# A nanobody against a LuxR-type helix-turn-helix domain

The starting design was a nanobody (VHH) modelled against an HTH luxR-type domain-containing protein from Lactobacillaceae. Every binding effect described here was predicted by computer, as was every structure, and none was measured.

Target sequence: MINLVTSLINFKKNPLSKREKDILRLVEKGLTTKKVAGQLFLSEGTVRNYMSTILDKLHAANRITAIQIAKKHDWI

Starting nanobody: QVQLVESGGGLVQAGGSLRLSCAASGFTIEDDTVAWYRQAPGKEREWVAAILPEGDEKKYADSVKGRFTISRDNAKNTVYLQMNSLKPEDTAVYYCYVVSYDFYWGQGTQVTVSA

Predicted starting complex, target first:
Amino acid sequence: MINLVTSLINFKKNPLSKREKDILRLVEKGLTTKKVAGQLFLSEGTVRNYMSTILDKLHAANRITAIQIAKKHDWI
Amino acid sequence: QVQLVESGGGLVQAGGSLRLSCAASGFTIEDDTVAWYRQAPGKEREWVAAILPEGDEKKYADSVKGRFTISRDNAKNTVYLQMNSLKPEDTAVYYCYVVSYDFYWGQGTQVTVSA
Repeated sequence: MINLVTSLINFKKNPLSKREKDILRLVEKGLTTKKVAGQLFLSEGTVRNYMSTILDKLHAANRITAIQIAKKHDWI
Repeated sequence: QVQLVESGGGLVQAGGSLRLSCAASGFTIEDDTVAWYRQAPGKEREWVAAILPEGDEKKYADSVKGRFTISRDNAKNTVYLQMNSLKPEDTAVYYCYVVSYDFYWGQGTQVTVSA
């Protein structure tokens, strides 16, 4: 029943967690990995891991494409 | 309405304890880094502690490590700062700060530690 309703609605659910959206929004603003990490109290490695996950979720080759996809769908 | 309300400040003798609360409304703080900052008169605001959504990892400034404990109660949408072994140099206005895309500051709560 739930799967049928989801299929009939044909919506693109936002695949990004709140934390992933925050990171991608900061990257869109032009913050470096270092500044994103500092602002969120994360290591640079953790930010890079989040970016990897974002790219995988959006099937994006790079962060510029990921931003374009997310903006197109109003996910950020 | 997005709002952060600090409470629990007051006057305490050196060696005493206080528990500060940062209650959030209008949003859920479970998914955000929450930090405590403090500002003494005539000084820059300084970071004290943070709690991260990643496994509730906790970070402390060297000046408070071992004396202060940050914690989060997601059911109450509240972050706490337990302050033990207080010193006069801990006297300041304490602010909570939600670190996300849109930055939110509370109004602050005064802590005064007398000798």

Residues are numbered sequentially along each chain, without an antibody numbering scheme.

The nanobody surrounded Phe41, a loop residue of the target, with Thr33, Ala35, Trp47, Ala50, Leu52 and Val99, while its Lys59 hydrogen-bonded to that residue's backbone. Nearby, the binder's Asp32 in CDR1 and Glu54 in CDR2 formed salt bridges with the target's helical Lys18 and Arg19, respectively. CDR3 lay against the target's Asp22, Arg25, Lys29, Gln39 and Leu40. Each round mutated the binder in the best design so far and was judged against that design.

## Round 1

Aspartate in place of Pro53 in CDR2, with tryptophan in place of Tyr101 in CDR3, was predicted to weaken binding. The proline had rested against the target's Arg19, and the tyrosine against its Asp22, Arg25 and Lys29. The variant had no reliable pose, so neither the lost proline ring nor the bulkier aromatic could be singled out.

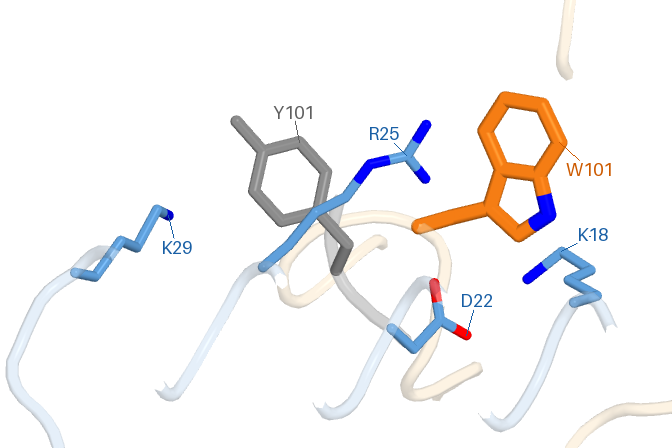
Tryptophan in place of Tyr101, overlaid on the earlier pose near the target's Lys18, Asp22, Arg25 and Lys29, with the old side chain gray, the new one orange and target residues blue. In every panel, a dashed line is a polar contact in that particular model; the text follows the consensus of the predictions, so the two can differ.

## Round 2

Threonine in place of Ser100 and leucine in place of Tyr101 left the ranking essentially unchanged. The serine had only grazed the target's Lys18 and Asp22. The new contacts were uncertain, but the result hinted that position 101 did not require an aromatic ring. Neither mutation was kept.

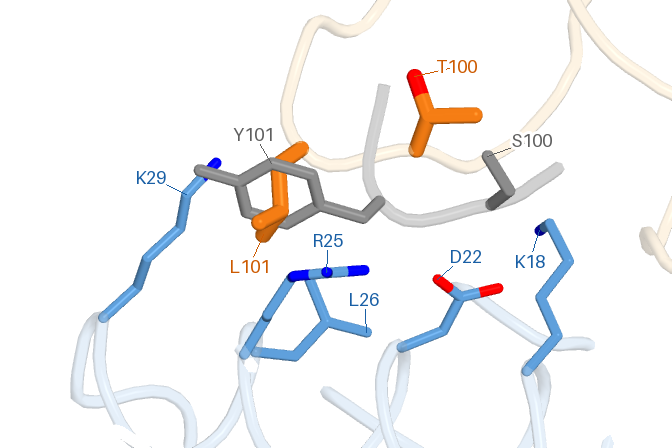
Threonine in place of Ser100 and leucine in place of Tyr101, near the target's Lys18, Asp22, Arg25, Leu26 and Lys29.

## Round 3

With serine in place of Pro53 and isoleucine in place of Lys58, both in CDR2, the design ranked worse. The proline had touched the target's Arg19, whereas the lysine had no consistent partner. Serine allows a more flexible backbone and isoleucine removes a charge, but without a dependable pose the cause stayed open.

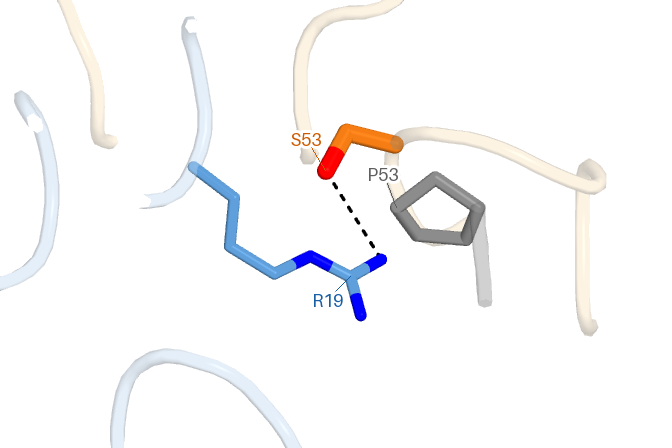
Serine in place of Pro53, beside the target's Arg19.

## Round 4

Alanine in place of Asp31 in CDR1 and histidine in place of Val99 in CDR3 gave a predicted loss. The aspartate had lain against the target's Lys18, and the valine against its Gln39, Leu40 and Phe41. The variant could not be placed with confidence. Alanine may have offered too little beside the lysine, or histidine may have crowded the valine's space.

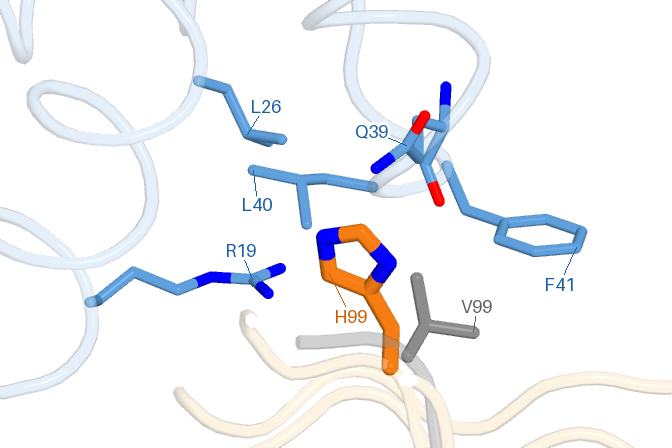
Histidine in place of Val99, overlaid on the earlier pose near the target's Gln39, Leu40 and Phe41.

## Round 5

Valine in place of Pro53, the only mutation this round, had a negative predicted effect. No trustworthy pose showed what became of the contact with the target's Arg19. Valine resembles proline in size and is also nonpolar, which suggested that the ring's shape or its restraint on CDR2 mattered.

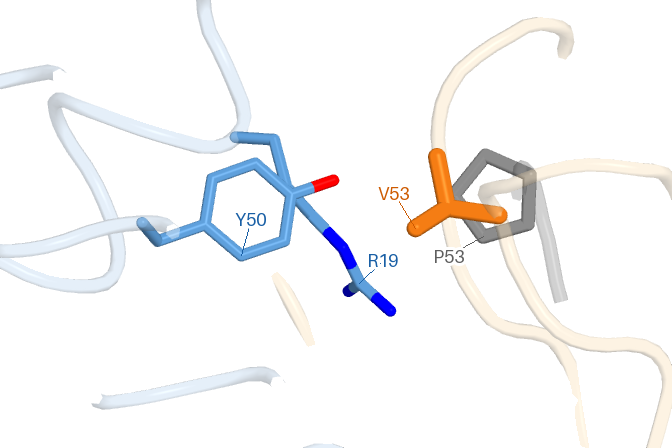
Valine in place of Pro53, overlaid on the earlier pose near the target's Arg19 and Tyr50.

## Round 6

Glycine in place of Ala50 in CDR2 was expected to make a weaker binder. Alanine's methyl group had helped enclose the target's Phe41. Although the variant's pose was unresolved, removing that group plausibly left a gap beside the ring or loosened the binder's backbone.

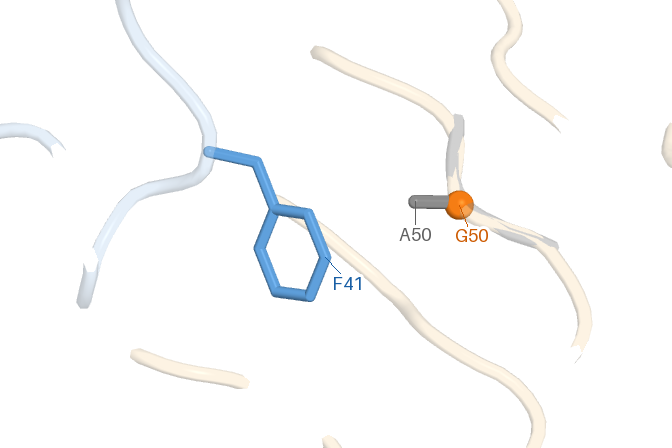
Glycine in place of Ala50, overlaid on the earlier pose beside the target's Phe41.

## Round 7

Leucine in place of Lys59 in CDR2, combined with tryptophan in place of Tyr101, ranked worse. Leucine's side chain cannot form a hydrogen bond like the lysine's to the backbone of the target's Phe41, and tryptophan again brought bulk to a charged patch. With no reliable pose, either could have been responsible. The starting design remained the best so far.

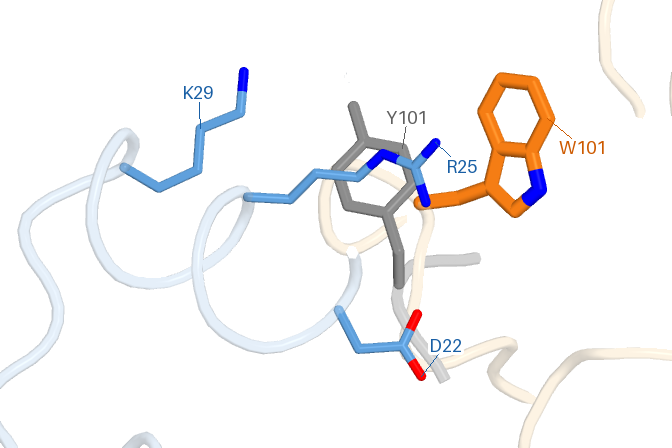
Tryptophan in place of Tyr101, near the target's Asp22, Arg25 and Lys29.

## Round 8

Aspartate in place of Tyr101 was predicted to strengthen binding. The tyrosine had spread across the target's Asp22, Arg25 and Lys29. The aspartate packed against Arg25 and made a backbone hydrogen bond to Asp22. Its charge probably suited the basic neighbours, although it formed no salt bridge.

Elsewhere, the binder's Thr33 gained contact with the target's Leu40, Glu54 reached the target's Leu42, and Tyr97 hydrogen-bonded to the target's Gln39, while Val99 lost touch with the target's Phe41. This resettling may also have contributed. Asp101 was carried forward.

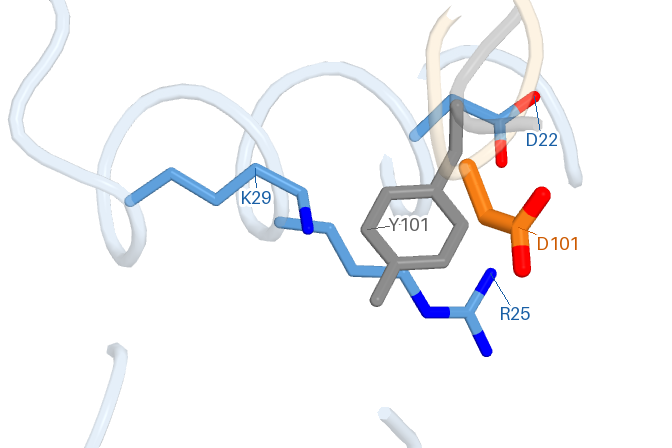
Aspartate in place of Tyr101, near the target's Asp22, Arg25 and Lys29.

## Round 9

Isoleucine in place of Lys58, now on its own, brought a large predicted loss. The lysine had no lasting contact with the target and the variant had no dependable pose, so the contacts did not explain the result. An indirect effect on CDR2 shape or overall charge was possible.

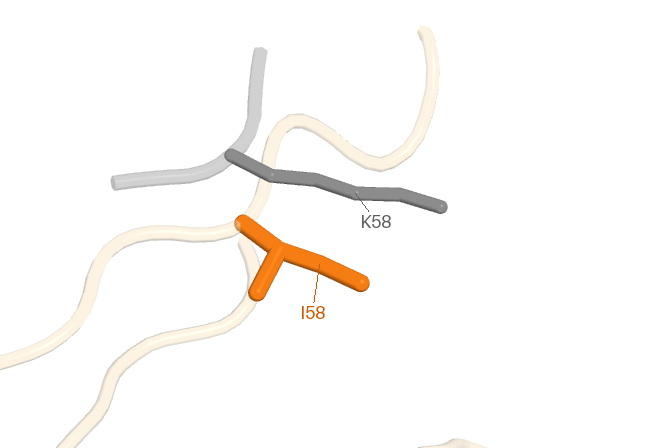
Isoleucine in place of Lys58, with no target residue close enough to be drawn.

## Round 10

Leucine in place of Glu54 was predicted to weaken binding sharply. The glutamate had formed a salt bridge with the target's Arg19, hydrogen-bonded to its Tyr50, and packed against its Leu42 and Tyr50. The new pose was uncertain, but leucine can supply only packing, so the polar interactions were probably what mattered.

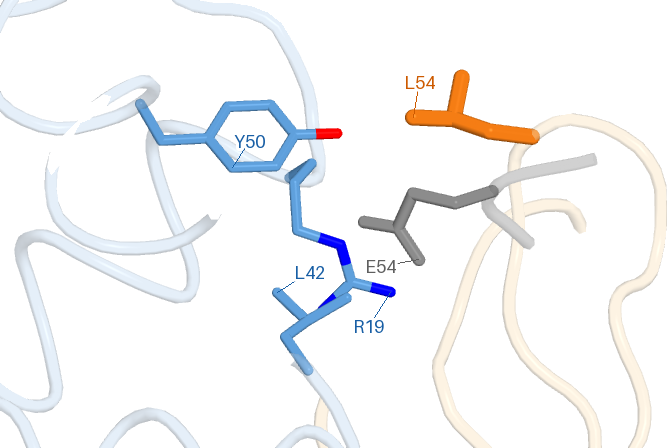
Leucine in place of Glu54, near the target's Arg19, Leu42 and Tyr50.

## Round 11

The design with isoleucine in place of Asp32 and asparagine in place of Ser100 ranked far worse. Both original residues had engaged the target's Lys18, the aspartate by a salt bridge and the serine by a hydrogen bond. Isoleucine removed a like charge near the target's Asp22, but also the means to form that bridge. This was a plausible cost, though the paired mutations and unreliable pose left it unproven.

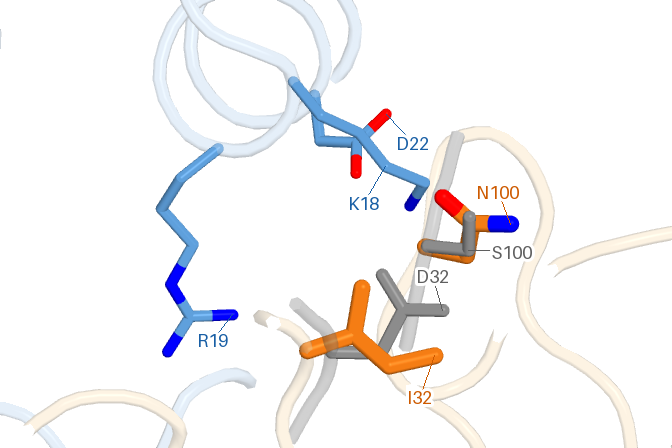
Isoleucine in place of Asp32 and asparagine in place of Ser100, overlaid on the earlier pose near the target's Lys18, Arg19 and Asp22.

## Round 12

Glycine in place of Ser100 and isoleucine in place of Phe103, both in CDR3, produced a predicted gain. The serine's hydrogen bond to the target's Lys18 disappeared, and glycine only brushed that residue and Asp22. The phenylalanine had packed against the target's Leu26, Leu31 and Gln39, whereas isoleucine scarcely reached Gln39.

These reduced contacts did not account for the gain. Smaller residues may have let CDR3 settle more easily, but neither mutation was tested alone. Both joined Asp101 in the best design so far.

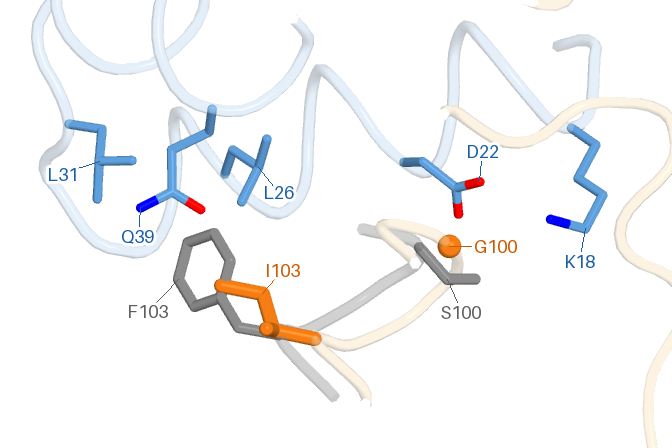
Glycine in place of Ser100 and isoleucine in place of Phe103, near the target's Lys18, Asp22, Leu26, Leu31 and Gln39.

## Round 13

Leucine in place of Pro53, with leucine in place of Ile103, was expected to give a much weaker binder. Leu53 kept contact with the target's Arg19, added a backbone hydrogen bond to it and reached the target's Lys18. Leu103 traded a faint touch on the target's Gln39 for packing on its Leu26.

The binder's Val99 also met the target's Asp22, and Asp32 was no longer near that like charge. However, the binder's Thr33 lost its hydrogen bonds to the target's Arg19 and Leu40 backbone, which may have outweighed everything gained.

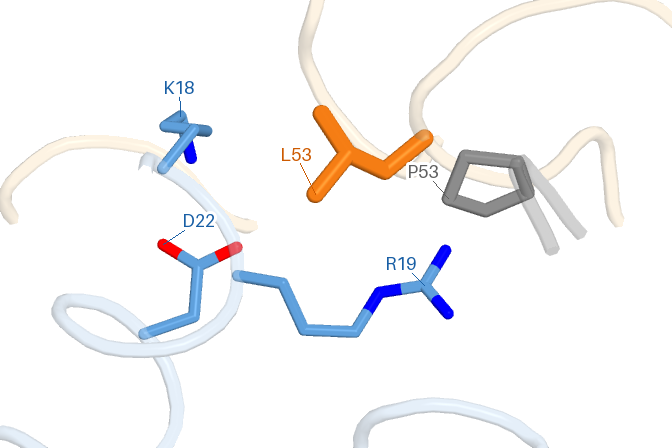
Leucine in place of Pro53, near the target's Lys18, Arg19 and Asp22.

## Round 14

For serine in place of Pro53 and glycine in place of Asp101, the predicted effect was strongly negative. The pair removed the ring lying against the target's Arg19 and the acidic side chain against its Arg25. No convincing pose emerged. Added flexibility in either loop, or the lost charge, could have contributed.

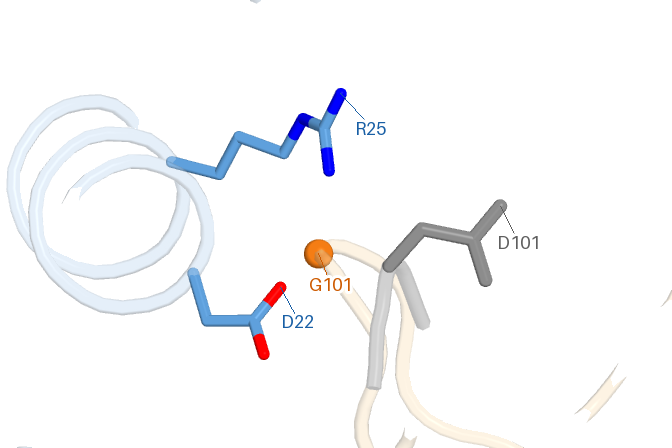
Glycine in place of Asp101, near the target's Asp22 and Arg25.

## Round 15

Leucine in place of Tyr97, at the base of CDR3, ranked far worse. In the best design so far, the tyrosine made only slight contact with the target's Gln39 and Phe41, too little to explain the result. The variant's pose was uncertain, but the aromatic ring may have supported the binder's own structure.

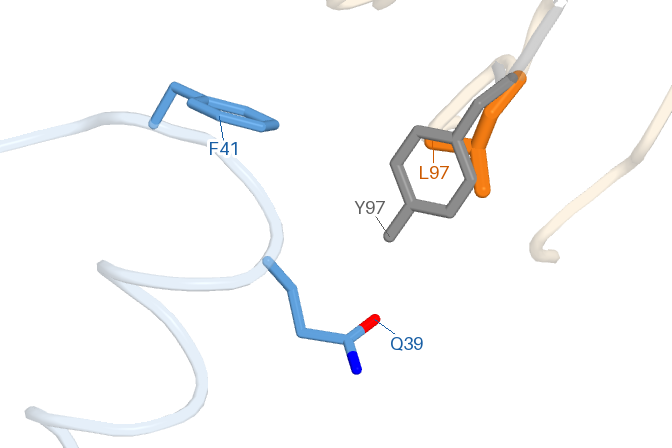
Leucine in place of Tyr97, overlaid on the earlier pose near the target's Gln39 and Phe41.

## Round 16

Glutamine in place of Asp31 and threonine in place of Val99 were predicted to strengthen binding. The aspartate had by now barely reached the target's Lys18 and Arg19, while the longer glutamine packed against Lys18 and hydrogen-bonded to its backbone. Threonine, shaped like valine but carrying a hydroxyl, kept the packing on the target's Leu40 and added packing and a hydrogen bond with its Gln39.

The binder's Gly100 also gained a backbone hydrogen bond to that Gln39, and Glu54 lost contact with the target's Leu42. The binder's Asp101 packed against the target's Asp22 despite their like charges. The new hydrogen bonds offered a likely explanation, though credit could not be divided. Both mutations were kept.

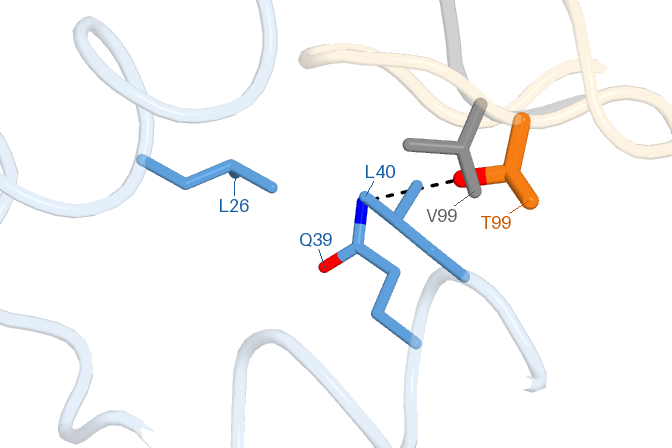
Threonine in place of Val99, near the target's Leu26, Gln39 and Leu40.

## The resulting design

The best design overall carried Gln31, Thr99, Gly100, Asp101 and Ile103. It ranked far better than the start, and its interface was predicted with moderate confidence.

Final nanobody: QVQLVESGGGLVQAGGSLRLSCAASGFTIEQDTVAWYRQAPGKEREWVAAILPEGDEKKYADSVKGRFTISRDNAKNTVYLQMNSLKPEDTAVYYCYVTGDDIYWGQGTQVTVSA

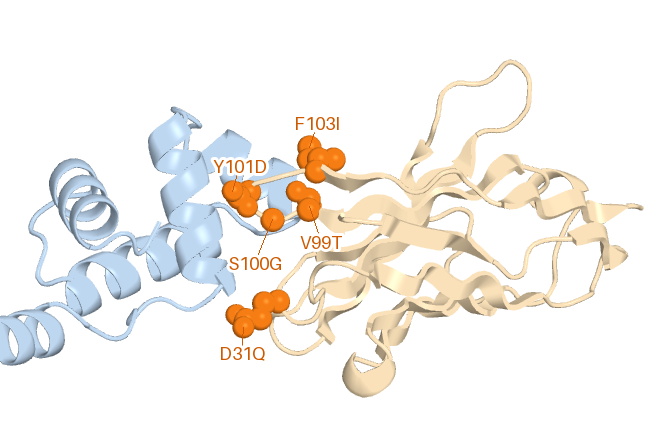
The whole final complex, with the target pale blue, the binder pale orange and side chains that differ from the start as orange spheres.

## What the target wants from a binder

The predictions favored a close enclosure for the target's Phe41, built from the binder's Thr33, Trp47, Ala50 and Leu52, with Lys59 bonding to the target's backbone. The target's Lys18 and Arg19 suited acidic partners at binder positions 32 and 54, supported by hydrogen bonds from Gln31 and Thr33. Every variant lacking the binder's Pro53 ranked worse.

In CDR3, the predictions favored compact residues. Thr99 and the Gly100 backbone hydrogen-bonded to the target's Gln39, and Ile103 packed against it, although these residues were only introduced in pairs. Acidic residues suited the target's Arg25 and Lys29: Asp101 gave a predicted gain by itself, and the unchanged Asp102 ended in a salt bridge with that lysine.

The predictions argued against shrinking the binder's Ala50, making Glu54 hydrophobic, or putting aliphatic residues in place of Lys58 and Tyr97, even though those two hardly touched the target. Less certainly, because they came in pairs, they disfavored hydrophobic replacements for Asp32 and Lys59, histidine at position 99 and tryptophan at position 101.